Interviewer: How does an antibody grip a surface where charged side chains sit among hydrophobic ones and exposed backbone? That is the problem at this site on a DUF5615 domain-containing protein from Cyanobacteriota.

The target is: MRILFDQGTPAPLRRSLTAHVVSTAYEQGWSTVTNGDLIRLAEQQGFELLITTDTNLRYQQNLQERTIAILVLSTTSWPRIRAAADQVVEVVADLSAGDYCELRIP

The starting Fv is: VH: QVQLVQSGAEVKKPGASVKVSCKAFGYTDTDHLIHWVRQAPGQGLEWVGWIVPLVTLTRYAQKFQGRVTMTRDTSISTAYMELSRLRSDDTAVYYCARGRQYDQRILDSWGQGTMVTVSS VL: DIQMTQSPSSVSASVGDRVTIACQASQYIDNKLNWYQQRPGKAPQLLIYKASNLQSGVPSRFSGSGSGTDFTLTINSLQPEDFATYYCQQGKTDPVTFGGGTKLEIK

Backbone model:
Amino acid sequence: MRILFDQGTPAPLRRSLTAHVVSTAYEQGWSTVTNGDLIRLAEQQGFELLITTDTNLRYQQNLQERTIAILVLSTTSWPRIRAAADQVVEVVADLSAGDYCELRIP
Amino acid sequence: QVQLVQSGAEVKKPGASVKVSCKAFGYTDTDHLIHWVRQAPGQGLEWVGWIVPLVTLTRYAQKFQGRVTMTRDTSISTAYMELSRLRSDDTAVYYCARGRQYDQRILDSWGQGTMVTVSS
Amino acid sequence: DIQMTQSPSSVSASVGDRVTIACQASQYIDNKLNWYQQRPGKAPQLLIYKASNLQSGVPSRFSGSGSGTDFTLTINSLQPEDFATYYCQQGKTDPVTFGGGTKLEIK
Repeated sequence: MRILFDQGTPAPLRRSLTAHVVSTAYEQGWSTVTNGDLIRLAEQQGFELLITTDTNLRYQQNLQERTIAILVLSTTSWPRIRAAADQVVEVVADLSAGDYCELRIP
Repeated sequence: QVQLVQSGAEVKKPGASVKVSCKAFGYTDTDHLIHWVRQAPGQGLEWVGWIVPLVTLTRYAQKFQGRVTMTRDTSISTAYMELSRLRSDDTAVYYCARGRQYDQRILDSWGQGTMVTVSS
Repeated sequence: DIQMTQSPSSVSASVGDRVTIACQASQYIDNKLNWYQQRPGKAPQLLIYKASNLQSGVPSRFSGSGSGTDFTLTINSLQPEDFATYYCQQGKTDPVTFGGGTKLEIK
């Protein structure tokens, strides 16, 4: 899968997603892009999954017509995300086009 | 225990609408998709669509696009399916089913079903 | 859309028999195939998910195998409560689709 990380998603997580092609918003030049524009740009550039830590995304965006899958991580903490990396890998493997999923990380 | 409880049987005339409810118990309902699946008498299972109870995100089978609306009221943990412009071949048992958290096309709990009969 | 073809459409068997039910997908679905049991007048119940994983509370006489497009449900040592209709279902993509069902009847 072609995966985009938003600015809040810790870049080191890509080391657990080696079966995929991971890019960051920074690498794309999209560091200052708003959430709505980020989703649109990601779809236009052929990304299949957006991984984000923006837990308010569900309140701020109309997701009805999106084809990109979205995975929301419940924290920005790298140590907590690292401890759950195997679960992130499993959830990513089970996502389909247009899916929306919020993963709770303890 | 996980439980989905559906509204009672309905008898409708052609051209009417029906709204079936599905109330969730025993789990955090915002973490799971609710699927709707129907079964005509003596027939197999047919997927109608799903809704994410947390947000207004839906997907419908093409056959039902334009006639079905899925909604939810998270304050009472209830999902709804409304089917309009009913015809006799809409006669079926309508099930709600819960998608598994993190693998949402595994239907791990089912409601008891709601019989909808469409007759003139 | 992914069509699911289930065979046989019905089977007669005796208590203690071994029964095998086949399911074929029209496209590659990995291991994203689920099996359901439906007793007469009841809602379907999940038996097996992702081709081979037994749902909690399901007896070990049920097993599933396969990947890609060809899948099998096996019931070892058939019990009276196993006389029901069985459905396969692909979970790879929307629309979610089911096989036509296999009715298992007592001989």

Designer: Every structure and effect on binding here is a prediction model's plausible guess, not a measurement. H: and L: mark the antibody's heavy and light chains, target residues have no prefix, and numbering is sequential along each chain. Each design alters the best so far, the template.

Interviewer: Does H:R105D, in CDR-H3, favour binding or disfavour it?

Designer: It is predicted to disfavour it strongly. H:Arg105 forms a salt bridge with Asp99, whereas the variant has no reliable placement. Aspartate presumably repels that carboxylate. The template stays.

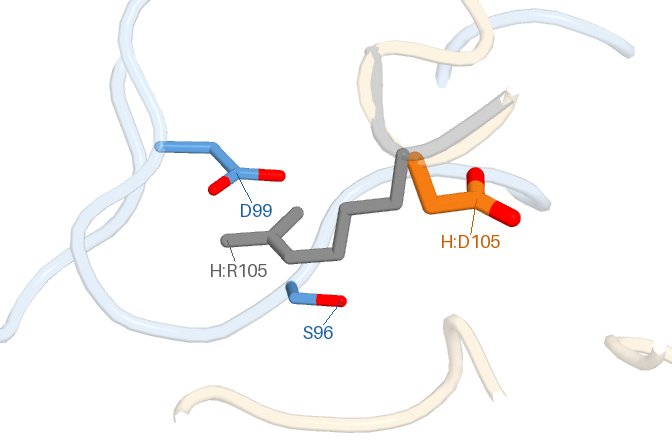
H:R105D is overlaid on the template's pose, with the old side chain gray, the new orange, and target Ser96 and Asp99 blue. Each close-up shows one of several predicted models, with close polar atoms joined by dashes; the text goes by what most predictions agree on, which may be fewer bonds.

Interviewer: How does binding shift, if at all, with H:T56D in CDR-H2 plus H:D103F in CDR-H3?

Designer: Predicted binding shifts upward, making this the template. H:56 only grazes Gln64 either way. H:Asp103 sat near the like-charged Asp94, while phenylalanine rests against Glu90 and Asp94. Elsewhere, H:Asp29 gains a salt bridge to Arg104, and L:Lys32 and L:Lys50 lose theirs to Asp94. Relieved repulsion may help, but neither change can be credited alone.

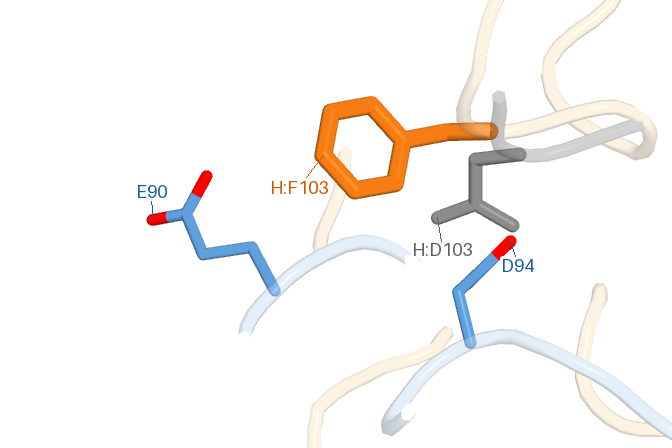
H:D103F is shown with target Glu90 and Asp94.

Interviewer: How does H:R105T change affinity?

Designer: It probably lowers it sharply, so arginine stays. No dependable pose emerges. Even neutral threonine fares badly, suggesting that the Asp99 salt bridge itself matters.

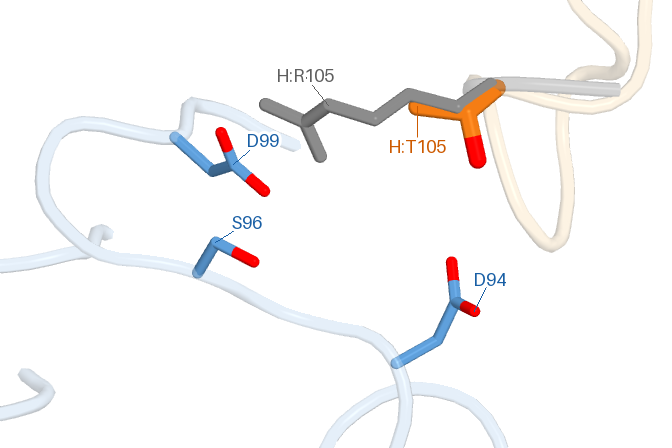
H:R105T is overlaid on the template's pose beside target Asp94, Ser96 and Asp99.

Interviewer: How does H:R59Q, in CDR-H2, stack up against the template?

Designer: Far behind in predicted binding, with no convincing pose. H:Arg59 only brushes Ala97 and Gly98 here, so its contacts don't explain the size of the loss.

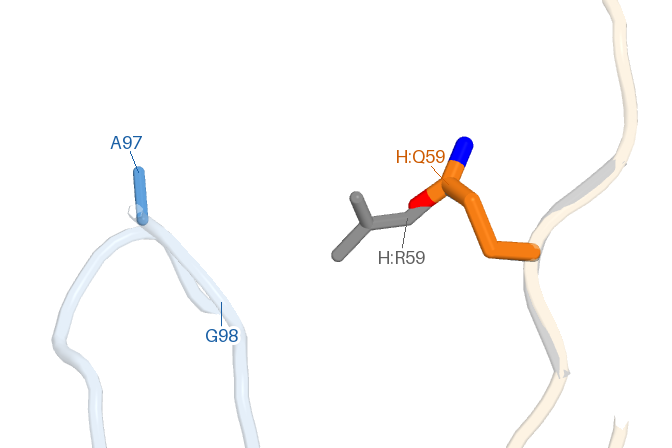
H:R59Q is overlaid on the template's pose beside target Ala97 and Gly98.

Interviewer: Does H:Q104L, in CDR-H3, favour binding or disfavour it?

Designer: It favours it in the model, and joins the template. Glutamine hydrogen-bonded to the backbone of Tyr100. Leucine instead lies against Asp99 and bonds to Asp94 through its own backbone, while L:Lys50 gains a salt bridge to Glu90. Leucine may seat the loop better.

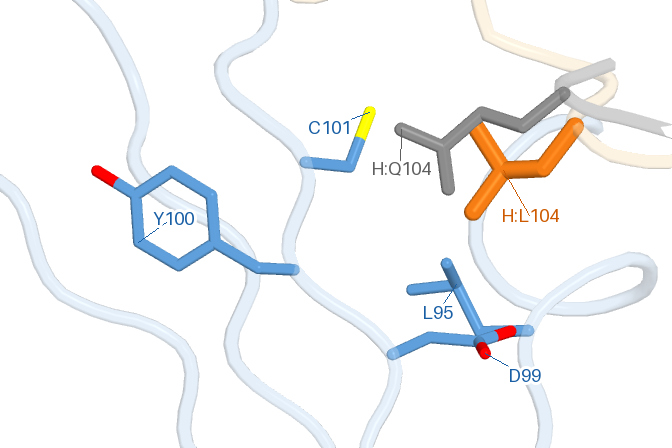
H:Q104L is shown with target Leu95, Asp99, Tyr100 and Cys101.

Interviewer: Can you tell me how binding shifts with H:R59I plus H:L104T?

Designer: Steeply downward, by prediction. In the template, H:Arg59 hydrogen-bonds to the backbone of Gly98, and H:Leu104 meets Asp94 and Asp99. The variant cannot be placed reliably. Losing arginine could suffice, given H:R59Q, but threonine's share is unknown.

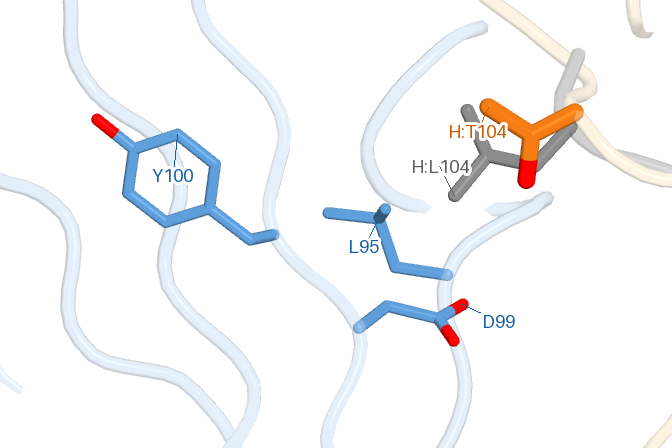
H:L104T is overlaid on the template's pose beside target Leu95, Asp99 and Tyr100.

Interviewer: What does H:V55Y, in CDR-H2, do to affinity?

Designer: It is expected to leave it about unchanged, so valine stays. Both residues touch Arg58 and Tyr100, with tyrosine trading Leu63 for Glu102. The neighbouring leucines gain and lose contacts, so the larger ring seems merely to rearrange the packing.

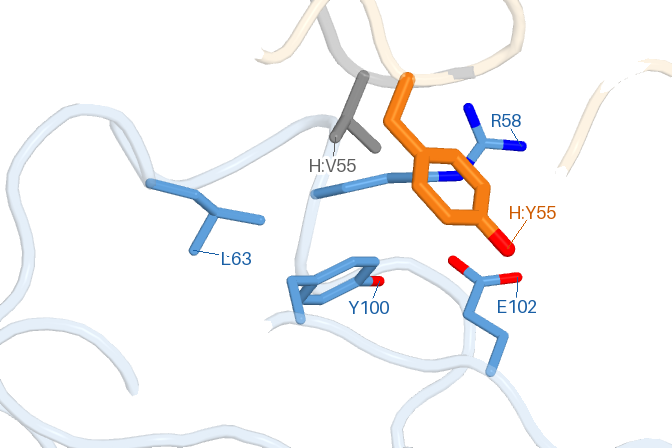
H:V55Y is shown with target Arg58, Leu63, Tyr100 and Glu102.

Interviewer: Where does H:D31Y, in CDR-H1, stand against the template?

Designer: Roughly level in computed binding, and it isn't kept. Aspartate hardly reaches Glu102. Tyrosine lies along Tyr100, Cys101 and Glu102 and hydrogen-bonds to the Tyr100 backbone. Extra contacts need not improve a design.

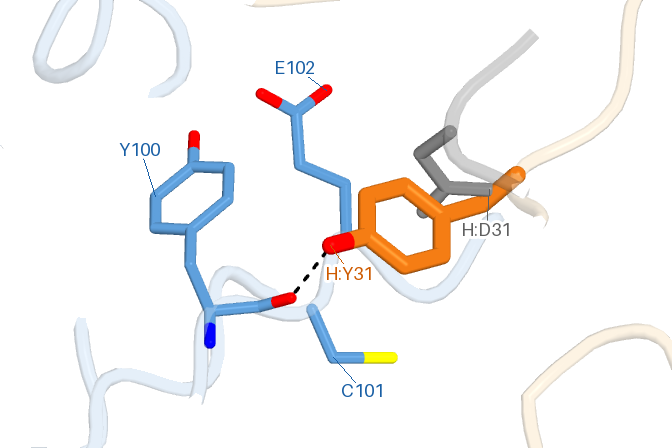
H:D31Y is shown with target Tyr100, Cys101 and Glu102.

Interviewer: Does H:D31I favour binding or disfavour it?

Designer: The prediction is that it disfavours it. The faint Glu102 contact goes, and isoleucine finds no lasting partner. Perhaps this position prefers a polar group, which aspartate and tyrosine both offer.

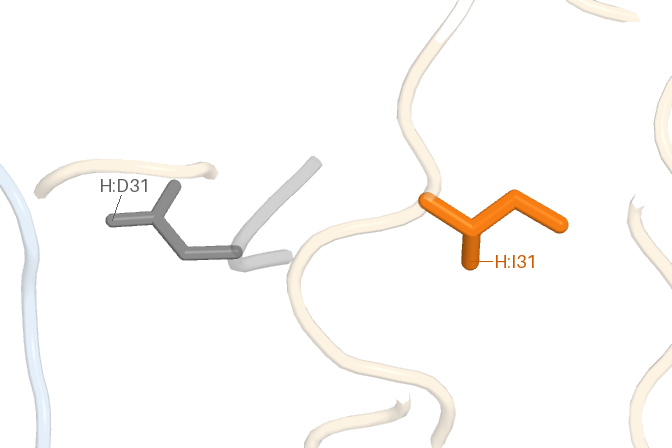
H:D31I is shown with the old binder overlaid on the new pose and no target residue near enough to draw.

Interviewer: How does binding shift, if at all, with H:L104K plus L:K92G in CDR-L3?

Designer: Modelled binding shifts downward, so neither is kept. H:Lys104 exchanges leucine's Asp94 and Asp99 contacts for Cys101 and a hydrogen bond to the Tyr100 backbone. L:Gly92 retains the bond to Ser96, which uses the antibody's backbone. The cost can't be divided between them.

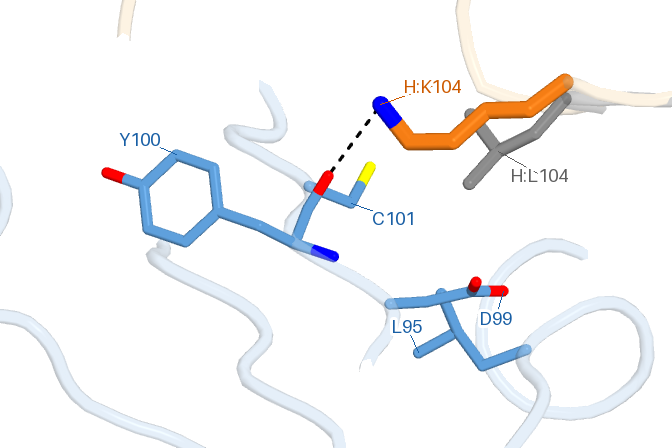
H:L104K is shown with target Leu95, Asp99, Tyr100 and Cys101.

Interviewer: How does H:D29F, in CDR-H1, change affinity?

Designer: It raises predicted affinity and becomes the template. Aspartate's salt bridge to Arg104 disappears, and phenylalanine makes no persistent target contact. H:Arg59 gains a hydrogen bond to the Gln64 backbone, so the benefit may be indirect; the local contacts don't explain it.

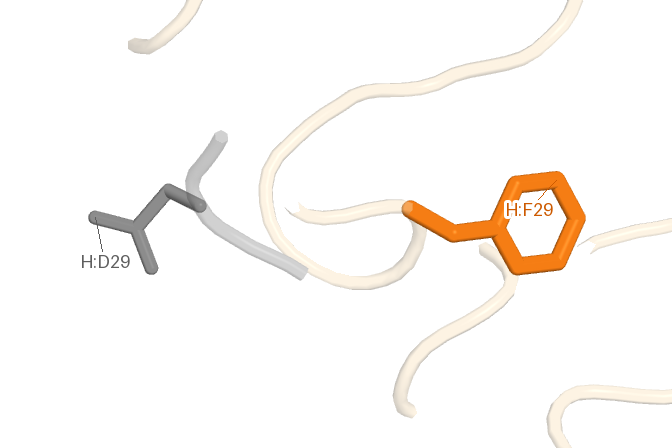
H:D29F is shown with the old binder overlaid on the new pose and no target residue within drawing range.

Interviewer: How does H:L104K alone stack up?

Designer: Behind the template in predicted binding. Lysine preserves leucine's Asp94 and Asp99 contacts and even adds a salt bridge to Asp99. Stripping water from its charge may cost more than the bridge repays.

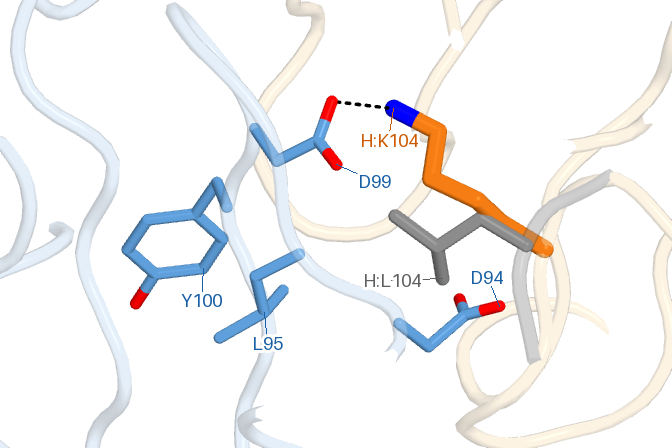
H:L104K is shown with target Asp94, Leu95, Asp99 and Tyr100.

Interviewer: Is H:F103G favourable or unfavourable for binding?

Designer: Unfavourable, as modelled. The ring covered Glu90 and Asp94, while glycine scarcely meets Asp94. H:Tyr102 gains contact with Gln87 and Glu90 but loses its bond to the Arg104 backbone, and H:Arg59 changes backbone partners. The ring may both supply surface and steady the loop.

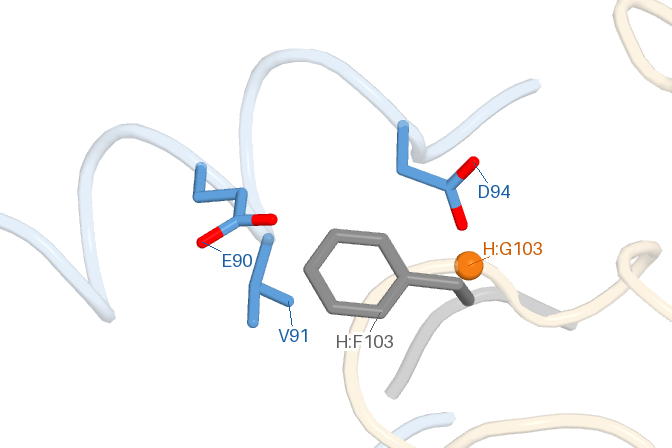
H:F103G is shown with target Glu90, Val91 and Asp94.

Interviewer: Which way, if any, does binding shift with H:F103I plus H:L104V?

Designer: Downward, in the prediction. Isoleucine keeps Asp94 but loses Glu90; valine loses the backbone bond to Asp94 and only skims Asp99. L:Lys50 gains a salt bridge to Asp94, while H:Arg105 loses a hydrogen bond to Ser96. These smaller, beta-branched residues may fit less well, though their effects aren't separated.

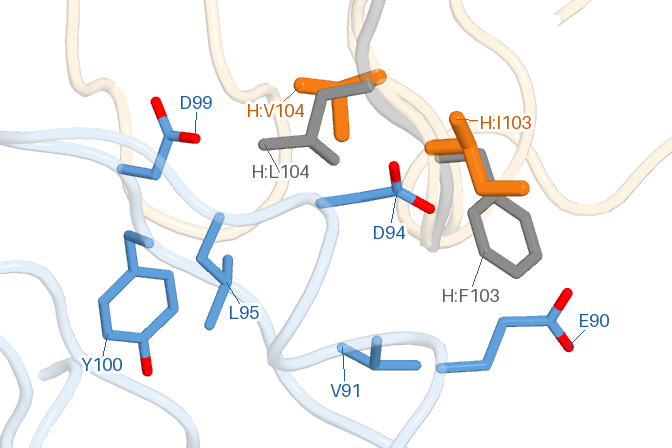
H:F103I and H:L104V are shown with target Glu90, Val91, Asp94, Leu95, Asp99 and Tyr100.

Interviewer: How does L:T93I, in CDR-L3, change affinity?

Designer: Computed affinity is about unchanged, and threonine stays. Either residue just brushes Ser96, so there is presumably little to gain or lose.

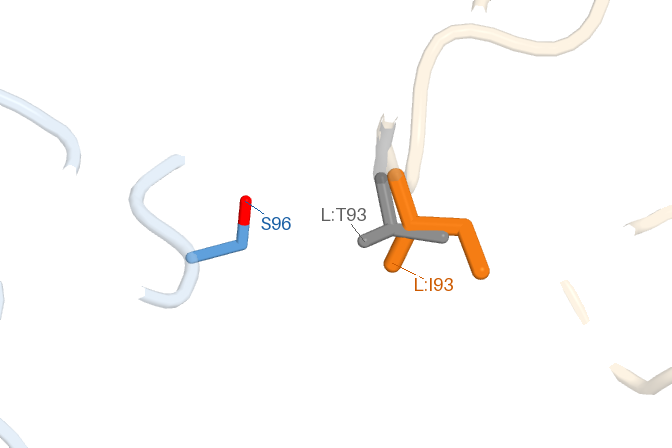
L:T93I is shown with target Ser96.

Interviewer: Which design is best overall?

Designer: The one carrying H:D29F, H:T56D, H:D103F and H:Q104L. It is predicted to bind far better than the start, with a confidently modelled interface.

Its sequence is: VH: QVQLVQSGAEVKKPGASVKVSCKAFGYTFTDHLIHWVRQAPGQGLEWVGWIVPLVDLTRYAQKFQGRVTMTRDTSISTAYMELSRLRSDDTAVYYCARGRQYFLRILDSWGQGTMVTVSS VL: DIQMTQSPSSVSASVGDRVTIACQASQYIDNKLNWYQQRPGKAPQLLIYKASNLQSGVPSRFSGSGSGTDFTLTINSLQPEDFATYYCQQGKTDPVTFGGGTKLEIK

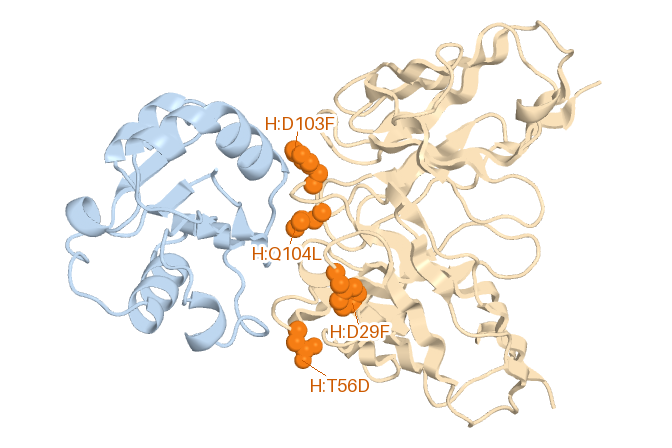
The final complex shows the target in pale blue, the binder in pale orange, and side chains differing from the start as orange spheres.

Interviewer: What does this target want from a binder?

Designer: Above all, the predictions favour arginine at H:105, pairing with Asp99, and at H:59, hydrogen-bonding to the backbone of Gln64, Arg66 and Gly98. Beside the acidic Glu90, Asp94 and Asp99 they favour large, uncharged side chains: phenylalanine at H:103 and leucine at H:104. Phenylalanine is also preferred to aspartate at H:29, for unclear reasons.

The modelled interface also rests on H:Tyr102 against Val91 and Leu103, on hydrophobic H:Leu54, H:Val55 and H:Leu57 around Arg58 and Leu63, and on H:Thr58 bonding to Gln64, though of these only H:55 is varied.

The predictions argue against replacing either arginine, stripping the ring from H:103, putting isoleucine at H:31, or placing lysine at H:104 simply because an acid is nearby.